Fitting an antibody to the C-terminal domain of Spo0A

A protein surface that mixes carboxylates, hydrophobic side chains and exposed backbone makes competing demands on a binder. Nonpolar groups gain from being covered, but polar groups pay for losing water unless they find a new partner. That is the problem at this site on a Spo0A C-terminal domain-containing protein from Lachnospiraceae, where helices meet short loops.

The target sequence is MTLEEVLMEVHYLKSYKGYPCLVSCVKRVVEDETRLCEIRKRVYLPVAEEQGIKLQNLEKNLRTVRDVFQMRGGIKMLEKHLGGKHEFFIYPRELIEALADCITNE

The starting antibody Fv is VH: QVQLVESGPEMRKPGESLKISCKTSGYTFKKYYIAWVRQLPGKGLQWMGIINLDTGKARYHPSVQGHVTMSTDSSLTTAYLQWSSLKASDTGIYYCARNRLRRSIPSLLGSWGQGTLVTVSS VL: DIQLTQSPDSLAVSLGERATINCKSSQSLLLSSVELNALAWYQHKSGQPPKLLFFWASRRASGVSDRFSGSGSGTDFTLTIDNLQAEDVALYYCQHYLRPPSNFGQGTKLEIK

Predicted complex (target, then binder):
């Protein structure tokens, strides 16, 4: 599935502020998974700079995306790409990691 | 650090069975894959297939589908490649390899075993 | 299935010169969701396992000399080795990982002239 297809399934629109934030974060993780070890410095801060927003606002946008994704059945959709059982995402990083796996693993 | 240790060299006759192993050791993340890649005499590297160590599911290159079987043990730390009936054309070096990063691309091969020489001759 | 064709099959380059190896894919390797090309380069020296040099076409793996560079997009990719050293004598392979089967190119033998 493409990232666009995944977000369409949970009705997360391209016009939402979090859409470009999420796409850019996912790209950086797909490019180099080790960035997850220092995600604020190596993913969030560069993306916030790219988007012209403060880090705090980026993180707020990502929490909103995570909440929408969970509320609209997104974890079930990604279950086969997670390899284990997930009941919910505590942090947006977990959603970003799952999306990166989904779009690269078939 | 992940290390991949393959079983030792094997000599067989055509028609015989064989099972070679690739044991993973050291620090590992769950949800990783082992690929098998061979080099036949005078040939380049050939991707043979990949197995998900968590699920035991394998995908095979069409050229070896039905000829080889990939499997794992119950501890999910050892990958196996086996033939029920070897051919002389199976002579070559067989590498196991692990995807580079946890949850990254399954076929992007960052860590490699030392190779297992398989010789099949009358 | 996606096929990779390397050129040349072999080349000989003088010490200190530049070696250029090309890889052409039968289909685009672009993962459009994130605009990354699913192509890797490997070095294979006799008696050793293959060594990953580049992934995502141009991203250098850890421990790979800065004399090496990877470039290209879509269907056309290049591995370049500047200031060729004796230890660079090896077989070089491209590989895609867009979708199975994750085929390698046929290989390019690099020798010292």
């Amino acid at each position: 599935m493409t990232l666009e297809e995944v977000l369409m399934e949970v009705h997360y629109l391209k016009s939402y502020k979090g859409y470009p934030c999420l796409v850019s974060c996912v790209k950086r993780v797909v490019e180099d998974e080790t960035r997850l070890c220092e995600i604020r410095k190596r993913v969030y801060l560069p993306v916030a700079e790219e988007q012209g927003i403060k880090l705090q606002n980026l993180e707020k946008n990502l929490r909103t995306v995570r909440d929408v994704f969970q509320m609209r059945g997104g974890i079930k959709m990604l279950e086969k790409h997670l390899g284990g059982k997930h009941e919910f995402f505590i942090y947006p990083r977990e959603l970003i990691e799952a999306l990166a796996d989904c779009i690269t693993n078939e | 650090q992940v290390q991949l240790v393959e079983s030792g060299p094997e000599m067989r006759k055509p028609g015989e069975s064989l099972k070679i192993s690739c044991k993973t050791s050291g620090y590992t993340f769950k949800k990783y894959y082992i690929a098998w890649v061979r080099q036949l005499p005078g040939k380049g590297l050939q991707w043979m297939g990949i197995i998900n160590l968590d699920t035991g599911k394998a995908r095979y290159h069409p050229s070896v589908q039905g000829h080889v079987t990939m499997s794992t043990d119950s501890s999910l730390t050892t990958a196996y490649l086996q033939w029920s009936s070897l051919k002389a054309s199976d002579t070559g070096i067989y590498y196991c390899a692990r995807n580079r990063l946890r949850r990254s691309i399954p076929s992007l091969l960052g860590s490699w075993g030392q190779g297992t020489l398989v010789t099949v001759s009358s | 299935d996606i096929q990779l064709t390397q050129s040349p099959d072999s080349l000989a380059v003088s010490l200190g010169e530049r070696a250029t190896i090309n890889c052409k894919s039968s289909q685009s390797l672009l993962l459009s969701s994130v605009e990354l090309n699913a192509l890797a380069w490997y070095q294979h020296k006799s008696g050793q396992p293959p060594k990953l040099l580049f992934f995502w076409a141009s991203r250098r793996a850890s421990g790979v000399s800065d004399r090496f560079s990877g470039s290209g997009s879509g269907t056309d990719f290049t591995l370049t080795i500047d200031n060729l050293q004796a230890e660079d004598v090896a077989l070089y392979y491209c590989q895609h990982y867009l979708r199975p089967p994750s085929n390698f190119g046929q290989g390019t033998k690099l020798e010292i002239k």

All structures and binding outcomes here are computed, and none is measured. The prefixes H: and L: mark the antibody's heavy and light chains, and unprefixed residues belong to the target. Numbering is sequential along each chain. Each candidate is built on the best design so far, the incumbent, and compared with it. The starting design has no reliably predicted binding position.

The first candidate carries H:Ile105Arg in CDR-H3. In simulations of the complex, it is predicted to bind about as favorably as the incumbent. Neither version settles convincingly on the target, so there are no contacts to interpret, and the starting design stays.

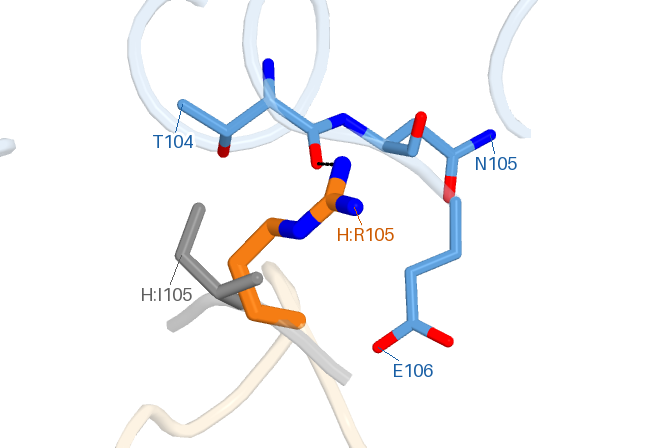
H:Ile105Arg near Thr104, Asn105 and Glu106, with the old side chain gray, the new one orange and target residues blue. The close-ups each come from a single predicted structure, whose polar contacts are dashed; the text counts only contacts that most of the models share.

The next candidate pairs H:Leu101Arg in CDR-H3 with L:Pro100Ser in CDR-L3. Its engagement with the target is expected to intensify greatly. A defined complex emerges, in which H:Arg101 hydrogen-bonds to the backbone of Val30 and L:Ser100 hydrogen-bonds to Glu106 through both backbone and side chain. Each new residue offers donors that leucine's side chain and proline lack, so either could be responsible. Both carry forward in the new incumbent.

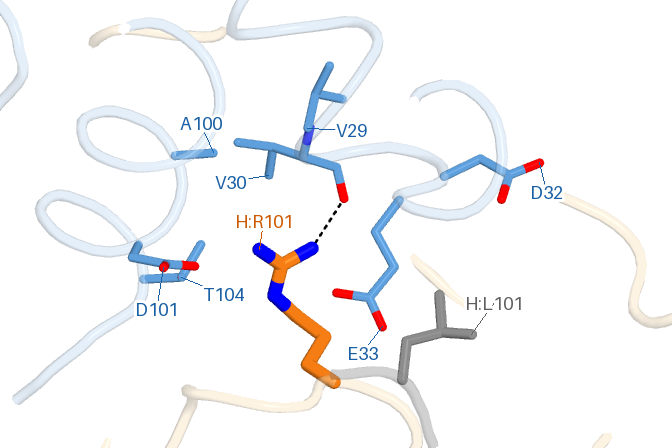
H:Leu101Arg among target residues including Val29, Val30, Asp101 and Thr104.

Incorporating L:Val34Arg in CDR-L1 together with L:Ser100Arg is predicted to reduce affinity sharply. L:Val34 had nestled against Val26, Lys27 and Ile103, and L:Ser100 had held Glu106, but now no dependable complex forms. A long cation seems ill suited to a hydrophobic patch beside a lysine, though the loss of serine could matter as much. The incumbent stays.

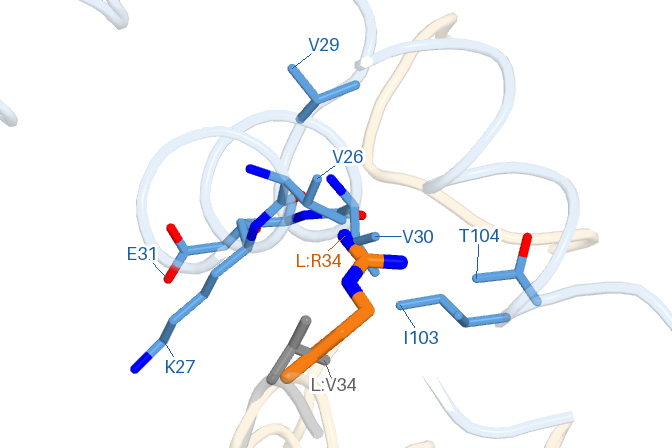
L:Val34Arg near Val26, Lys27 and Ile103, with the variant laid onto the earlier design's pose.

In this model, L:Trp56Met in CDR-L2 appears to leave the binder far worse at binding. The tryptophan lies against Val30 and Glu31 and hydrogen-bonds to their backbone, whereas the methionine variant finds no convincing position. Methionine is hydrophobic too, but has neither the broad ring nor its NH donor, which probably explains the loss. Tryptophan remains.

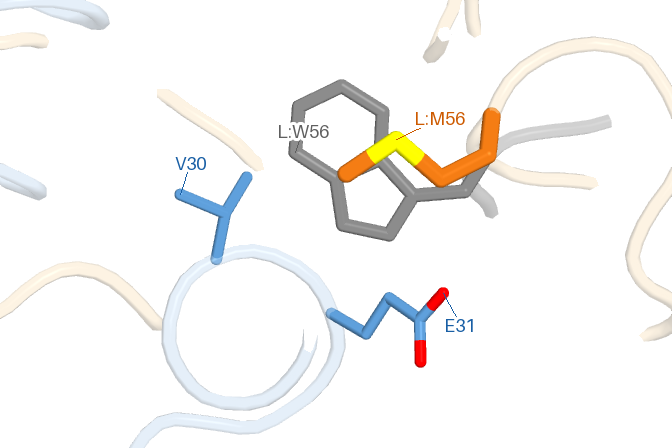
L:Trp56Met beside Val30 and Glu31.

The H:Arg103Tyr candidate, altered in CDR-H3, is predicted to bind less favorably than the incumbent. The arginine forms a salt bridge with Asp101. Tyrosine instead rests against Glu33, and the antibody shifts on the target. A neutral ring apparently cannot replace the charge pairing, and arginine is kept.

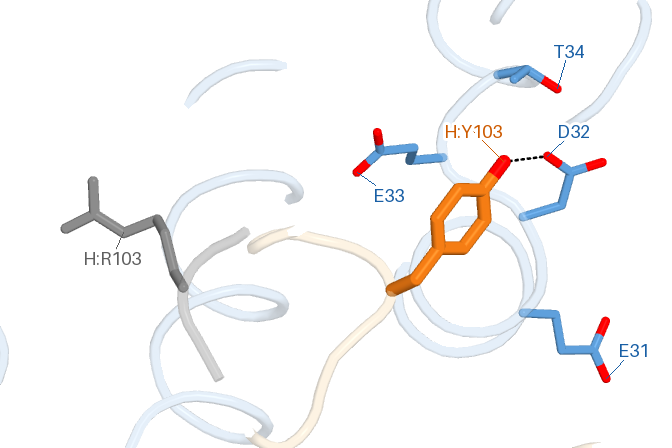
H:Arg103Tyr near Glu31, Asp32, Glu33 and Thr34, with the old binder laid onto the new pose.

With H:Pro106Phe, also in CDR-H3, the modelled engagement strengthens. Proline touched Glu106, while phenylalanine lies against Thr104, and H:Arg101 gains a hydrogen bond to that same threonine. Hydrogen bonds from L:Trp56 to the Val30 backbone and from L:Ser100 to Glu106 drop out. The larger ring, perhaps helped by a less constrained loop, seems to outweigh those losses. This candidate becomes the incumbent.

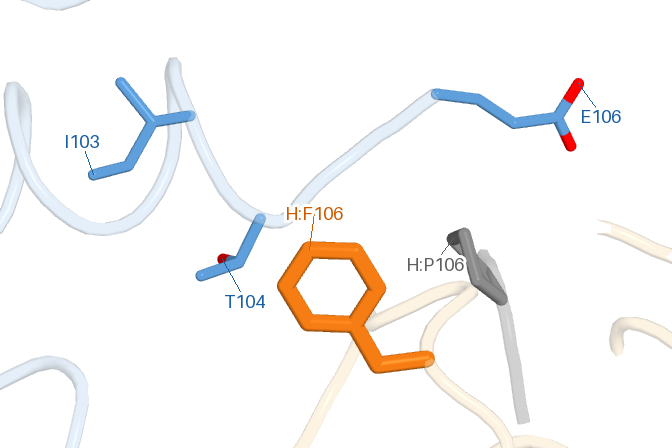
H:Pro106Phe near Ile103, Thr104 and Glu106.

Introducing H:Arg101Ser is expected to lower affinity. By now the arginine hydrogen-bonds to Thr104 and the backbone of Val29 and Val30, lies against Glu33 and Thr104, and forms a salt bridge with Asp101. Serine only grazes Glu33, presumably being too short to reach the rest. H:Arg103 picks up a salt bridge to Glu97, but H:Arg102 loses its own, and H:Ser104 lets go of the Thr104 backbone. The incumbent holds.

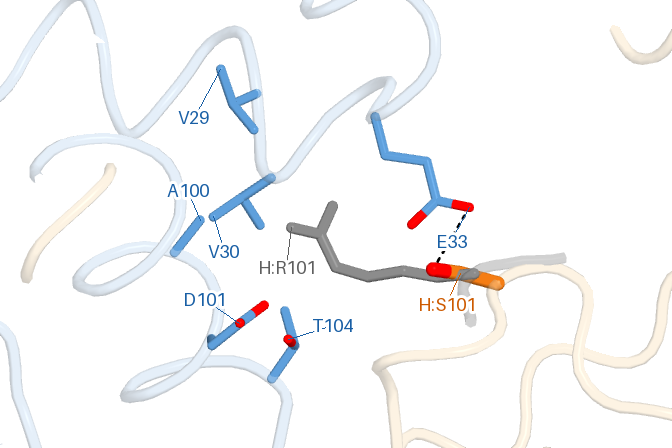
H:Arg101Ser with Val29, Val30, Glu33, Asp101 and Thr104.

Combining H:Leu53Ala in CDR-H2 with H:Arg101Gly appears, in the model, to leave the binder worse at binding. Neither residue at H:53 makes a lasting target contact. Glycine at H:101 merely brushes Glu33, and the links from H:Arg102 to Glu97 and H:Ser104 to Thr104 disappear again. The resemblance to the serine variant points to the missing arginine, although an indirect effect of alanine cannot be excluded. Neither substitution is kept.

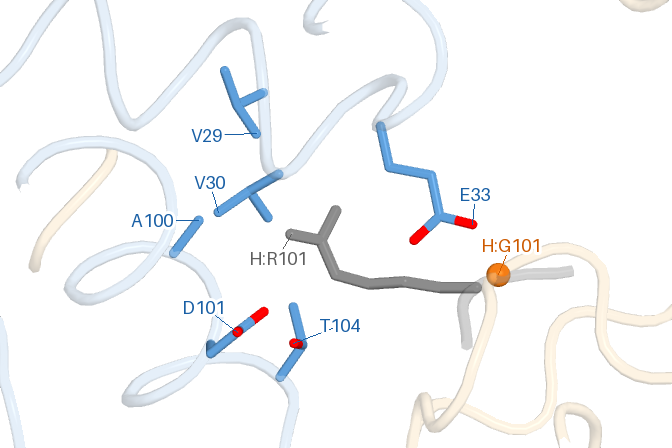
H:Arg101Gly with Val29, Val30, Glu33, Asp101 and Thr104.

Simulated against the target, the L:Leu36Met candidate in CDR-L1 is predicted to bind less favorably than the incumbent. Both side chains sit against Lys27, Val30 and Glu31, so the contacts do not explain the difference. Branched leucine may simply fit better than flexible methionine, and it stays.

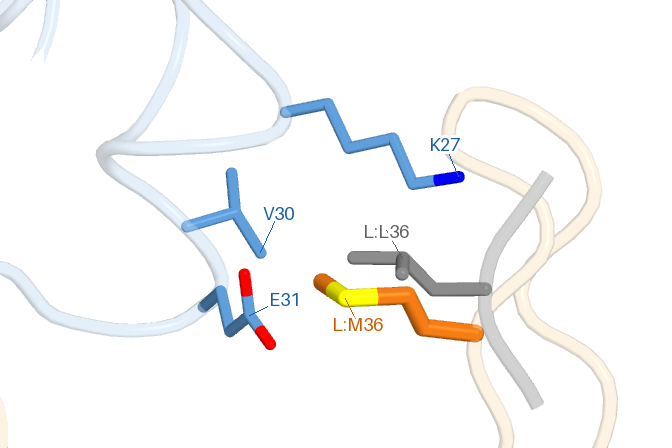
L:Leu36Met beside Lys27, Val30 and Glu31.

With H:Tyr33Trp in CDR-H1 and H:Arg101Phe, engagement is expected to fade. The tyrosine had hydrogen-bonded to Glu106, but tryptophan makes no consistent contact. Phenylalanine only skims Val30 and Glu33, with no donor for the arginine's former partners, and H:Ile105 loses its backbone hydrogen bond to Thr104. Both substitutions remove polar contacts, so the cost cannot be assigned to either alone. The incumbent is unchanged.

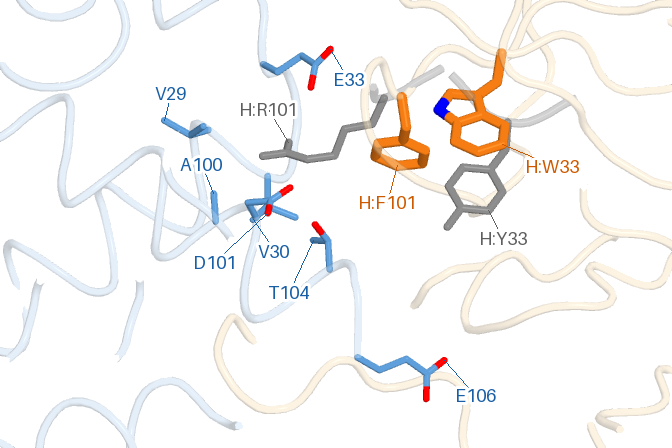
H:Arg101Phe and H:Tyr33Trp, with target residues including Val30, Glu33, Asp101 and Glu106.

Restoring the original leucine through H:Arg101Leu is predicted to reduce affinity greatly. Leucine keeps none of the arginine's contacts, and backbone hydrogen bonds from H:Arg102 to Glu33 and H:Ile105 to Thr104 go too. This isolates the value of arginine in the current design, and it stays. Since tiny, polar and hydrophobic replacements all fall short, the position probably needs reach combined with hydrogen-bond donors.

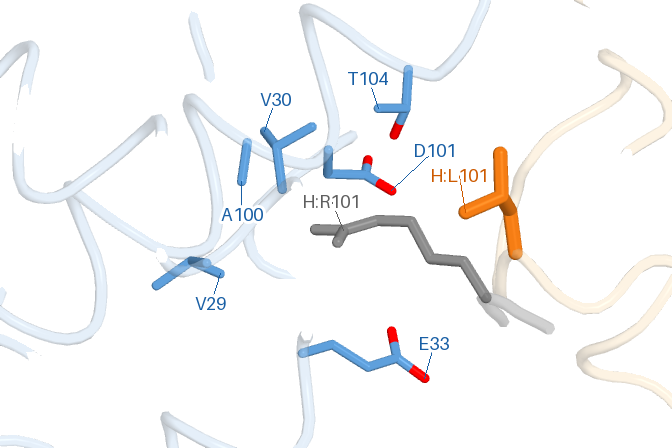
H:Arg101Leu with Val29, Val30, Glu33, Asp101 and Thr104.

In this model, H:Ile105Ser appears to leave the binder far better at binding. Isoleucine touched Glu106 and made a backbone hydrogen bond with Thr104. Serine hydrogen-bonds to Asn105 through backbone and side chain, and also to the backbone of Glu106. Nearby, H:Arg103 gains a salt bridge to Glu97 and a backbone hydrogen bond to Asn105, and H:Phe106 meets Asn105, while H:Arg101 gives up its salt bridge to Asp101. A small hydroxyl side chain seems to let CDR-H3 fit closely along the target's tail. Arginine made no evident difference here earlier, though in a design with no settled position. The serine candidate is the new incumbent.

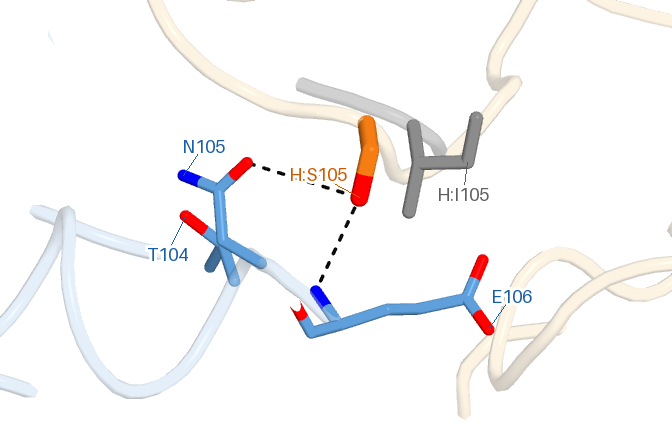
H:Ile105Ser beside Thr104, Asn105 and Glu106.

The H:Arg100Glu candidate, changed in CDR-H3, is predicted to bind far less favorably than the incumbent. Either residue makes only glancing contact with Glu33, and H:Arg101 even gains contact with Val30, so direct contacts do not account for the drop. Reversing a charge near an acidic surface may cause repulsion or disturb the loop. Arginine is retained.

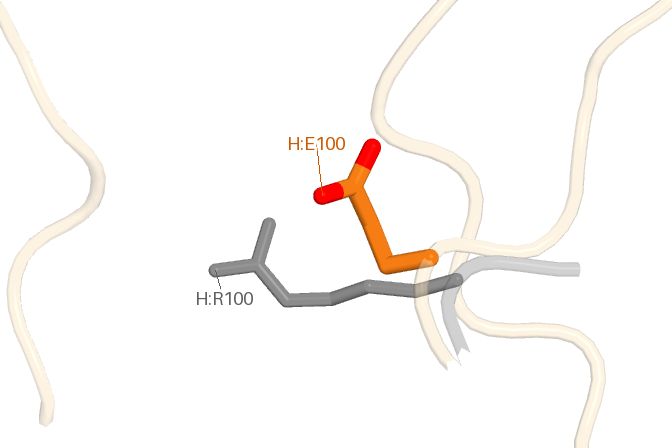
H:Arg100Glu, with no target residue close enough to be drawn.

With L:Leu36Arg, the modelled engagement fades dramatically. Leucine's contacts with Lys27, Val30 and Glu31 give way to a complex that can no longer be placed reliably. Despite the nearby glutamate, arginine may be too long and too polar beside Val30 and Lys27. Together with the methionine result, this suggests a preference for a compact hydrophobe. The incumbent stays.

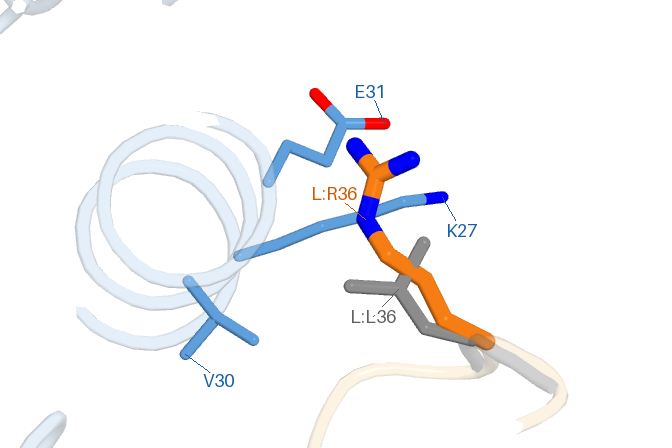
L:Leu36Arg near Lys27, Val30 and Glu31, with the variant laid onto the earlier design's pose.

The best design overall carries H:Leu101Arg, H:Ile105Ser, H:Pro106Phe and L:Pro100Ser. It has a confidently modelled interface and is predicted to bind far better than the start.

Its sequence is VH: QVQLVESGPEMRKPGESLKISCKTSGYTFKKYYIAWVRQLPGKGLQWMGIINLDTGKARYHPSVQGHVTMSTDSSLTTAYLQWSSLKASDTGIYYCARNRRRRSSFSLLGSWGQGTLVTVSS VL: DIQLTQSPDSLAVSLGERATINCKSSQSLLLSSVELNALAWYQHKSGQPPKLLFFWASRRASGVSDRFSGSGSGTDFTLTIDNLQAEDVALYYCQHYLRSPSNFGQGTKLEIK

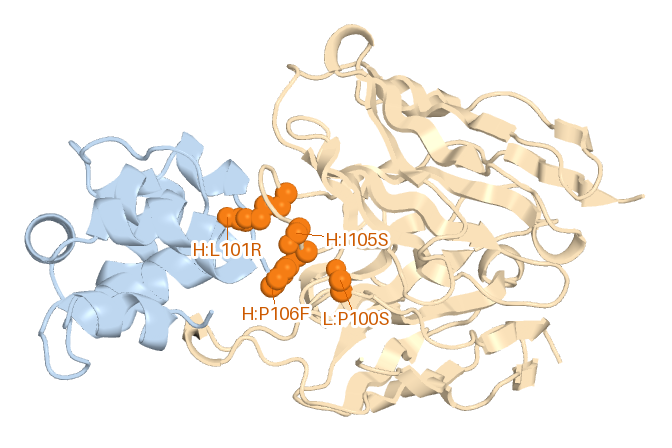
The whole final complex, with the target pale blue, the binder pale orange and side chains that differ from the start shown as orange spheres.

The predictions favor a positively charged CDR-H3 with well-placed donors. H:Arg101 reaches the backbone of Val29 and Val30, H:Arg102 pairs with Glu33, and H:Arg103 with Glu97 and Asp101, while H:Arg100 matters despite little contact. Along the tail from Thr104 to Glu106, they favor small hydrogen-bonding residues, as at H:Ser104, H:Ser105 and L:Ser100, beside the ring of H:Phe106. H:Arg59 adds a salt bridge to Glu106.

Against the helix from Val26 to Glu31, the predictions favor compact hydrophobes at L:Val34 and L:Leu36, and the hydrogen-bonding ring of L:Trp56. They argue against putting arginine into that hydrophobic patch, exchanging its leucine or tryptophan for methionine, and removing or reversing the charge at H:100, H:101 or H:103.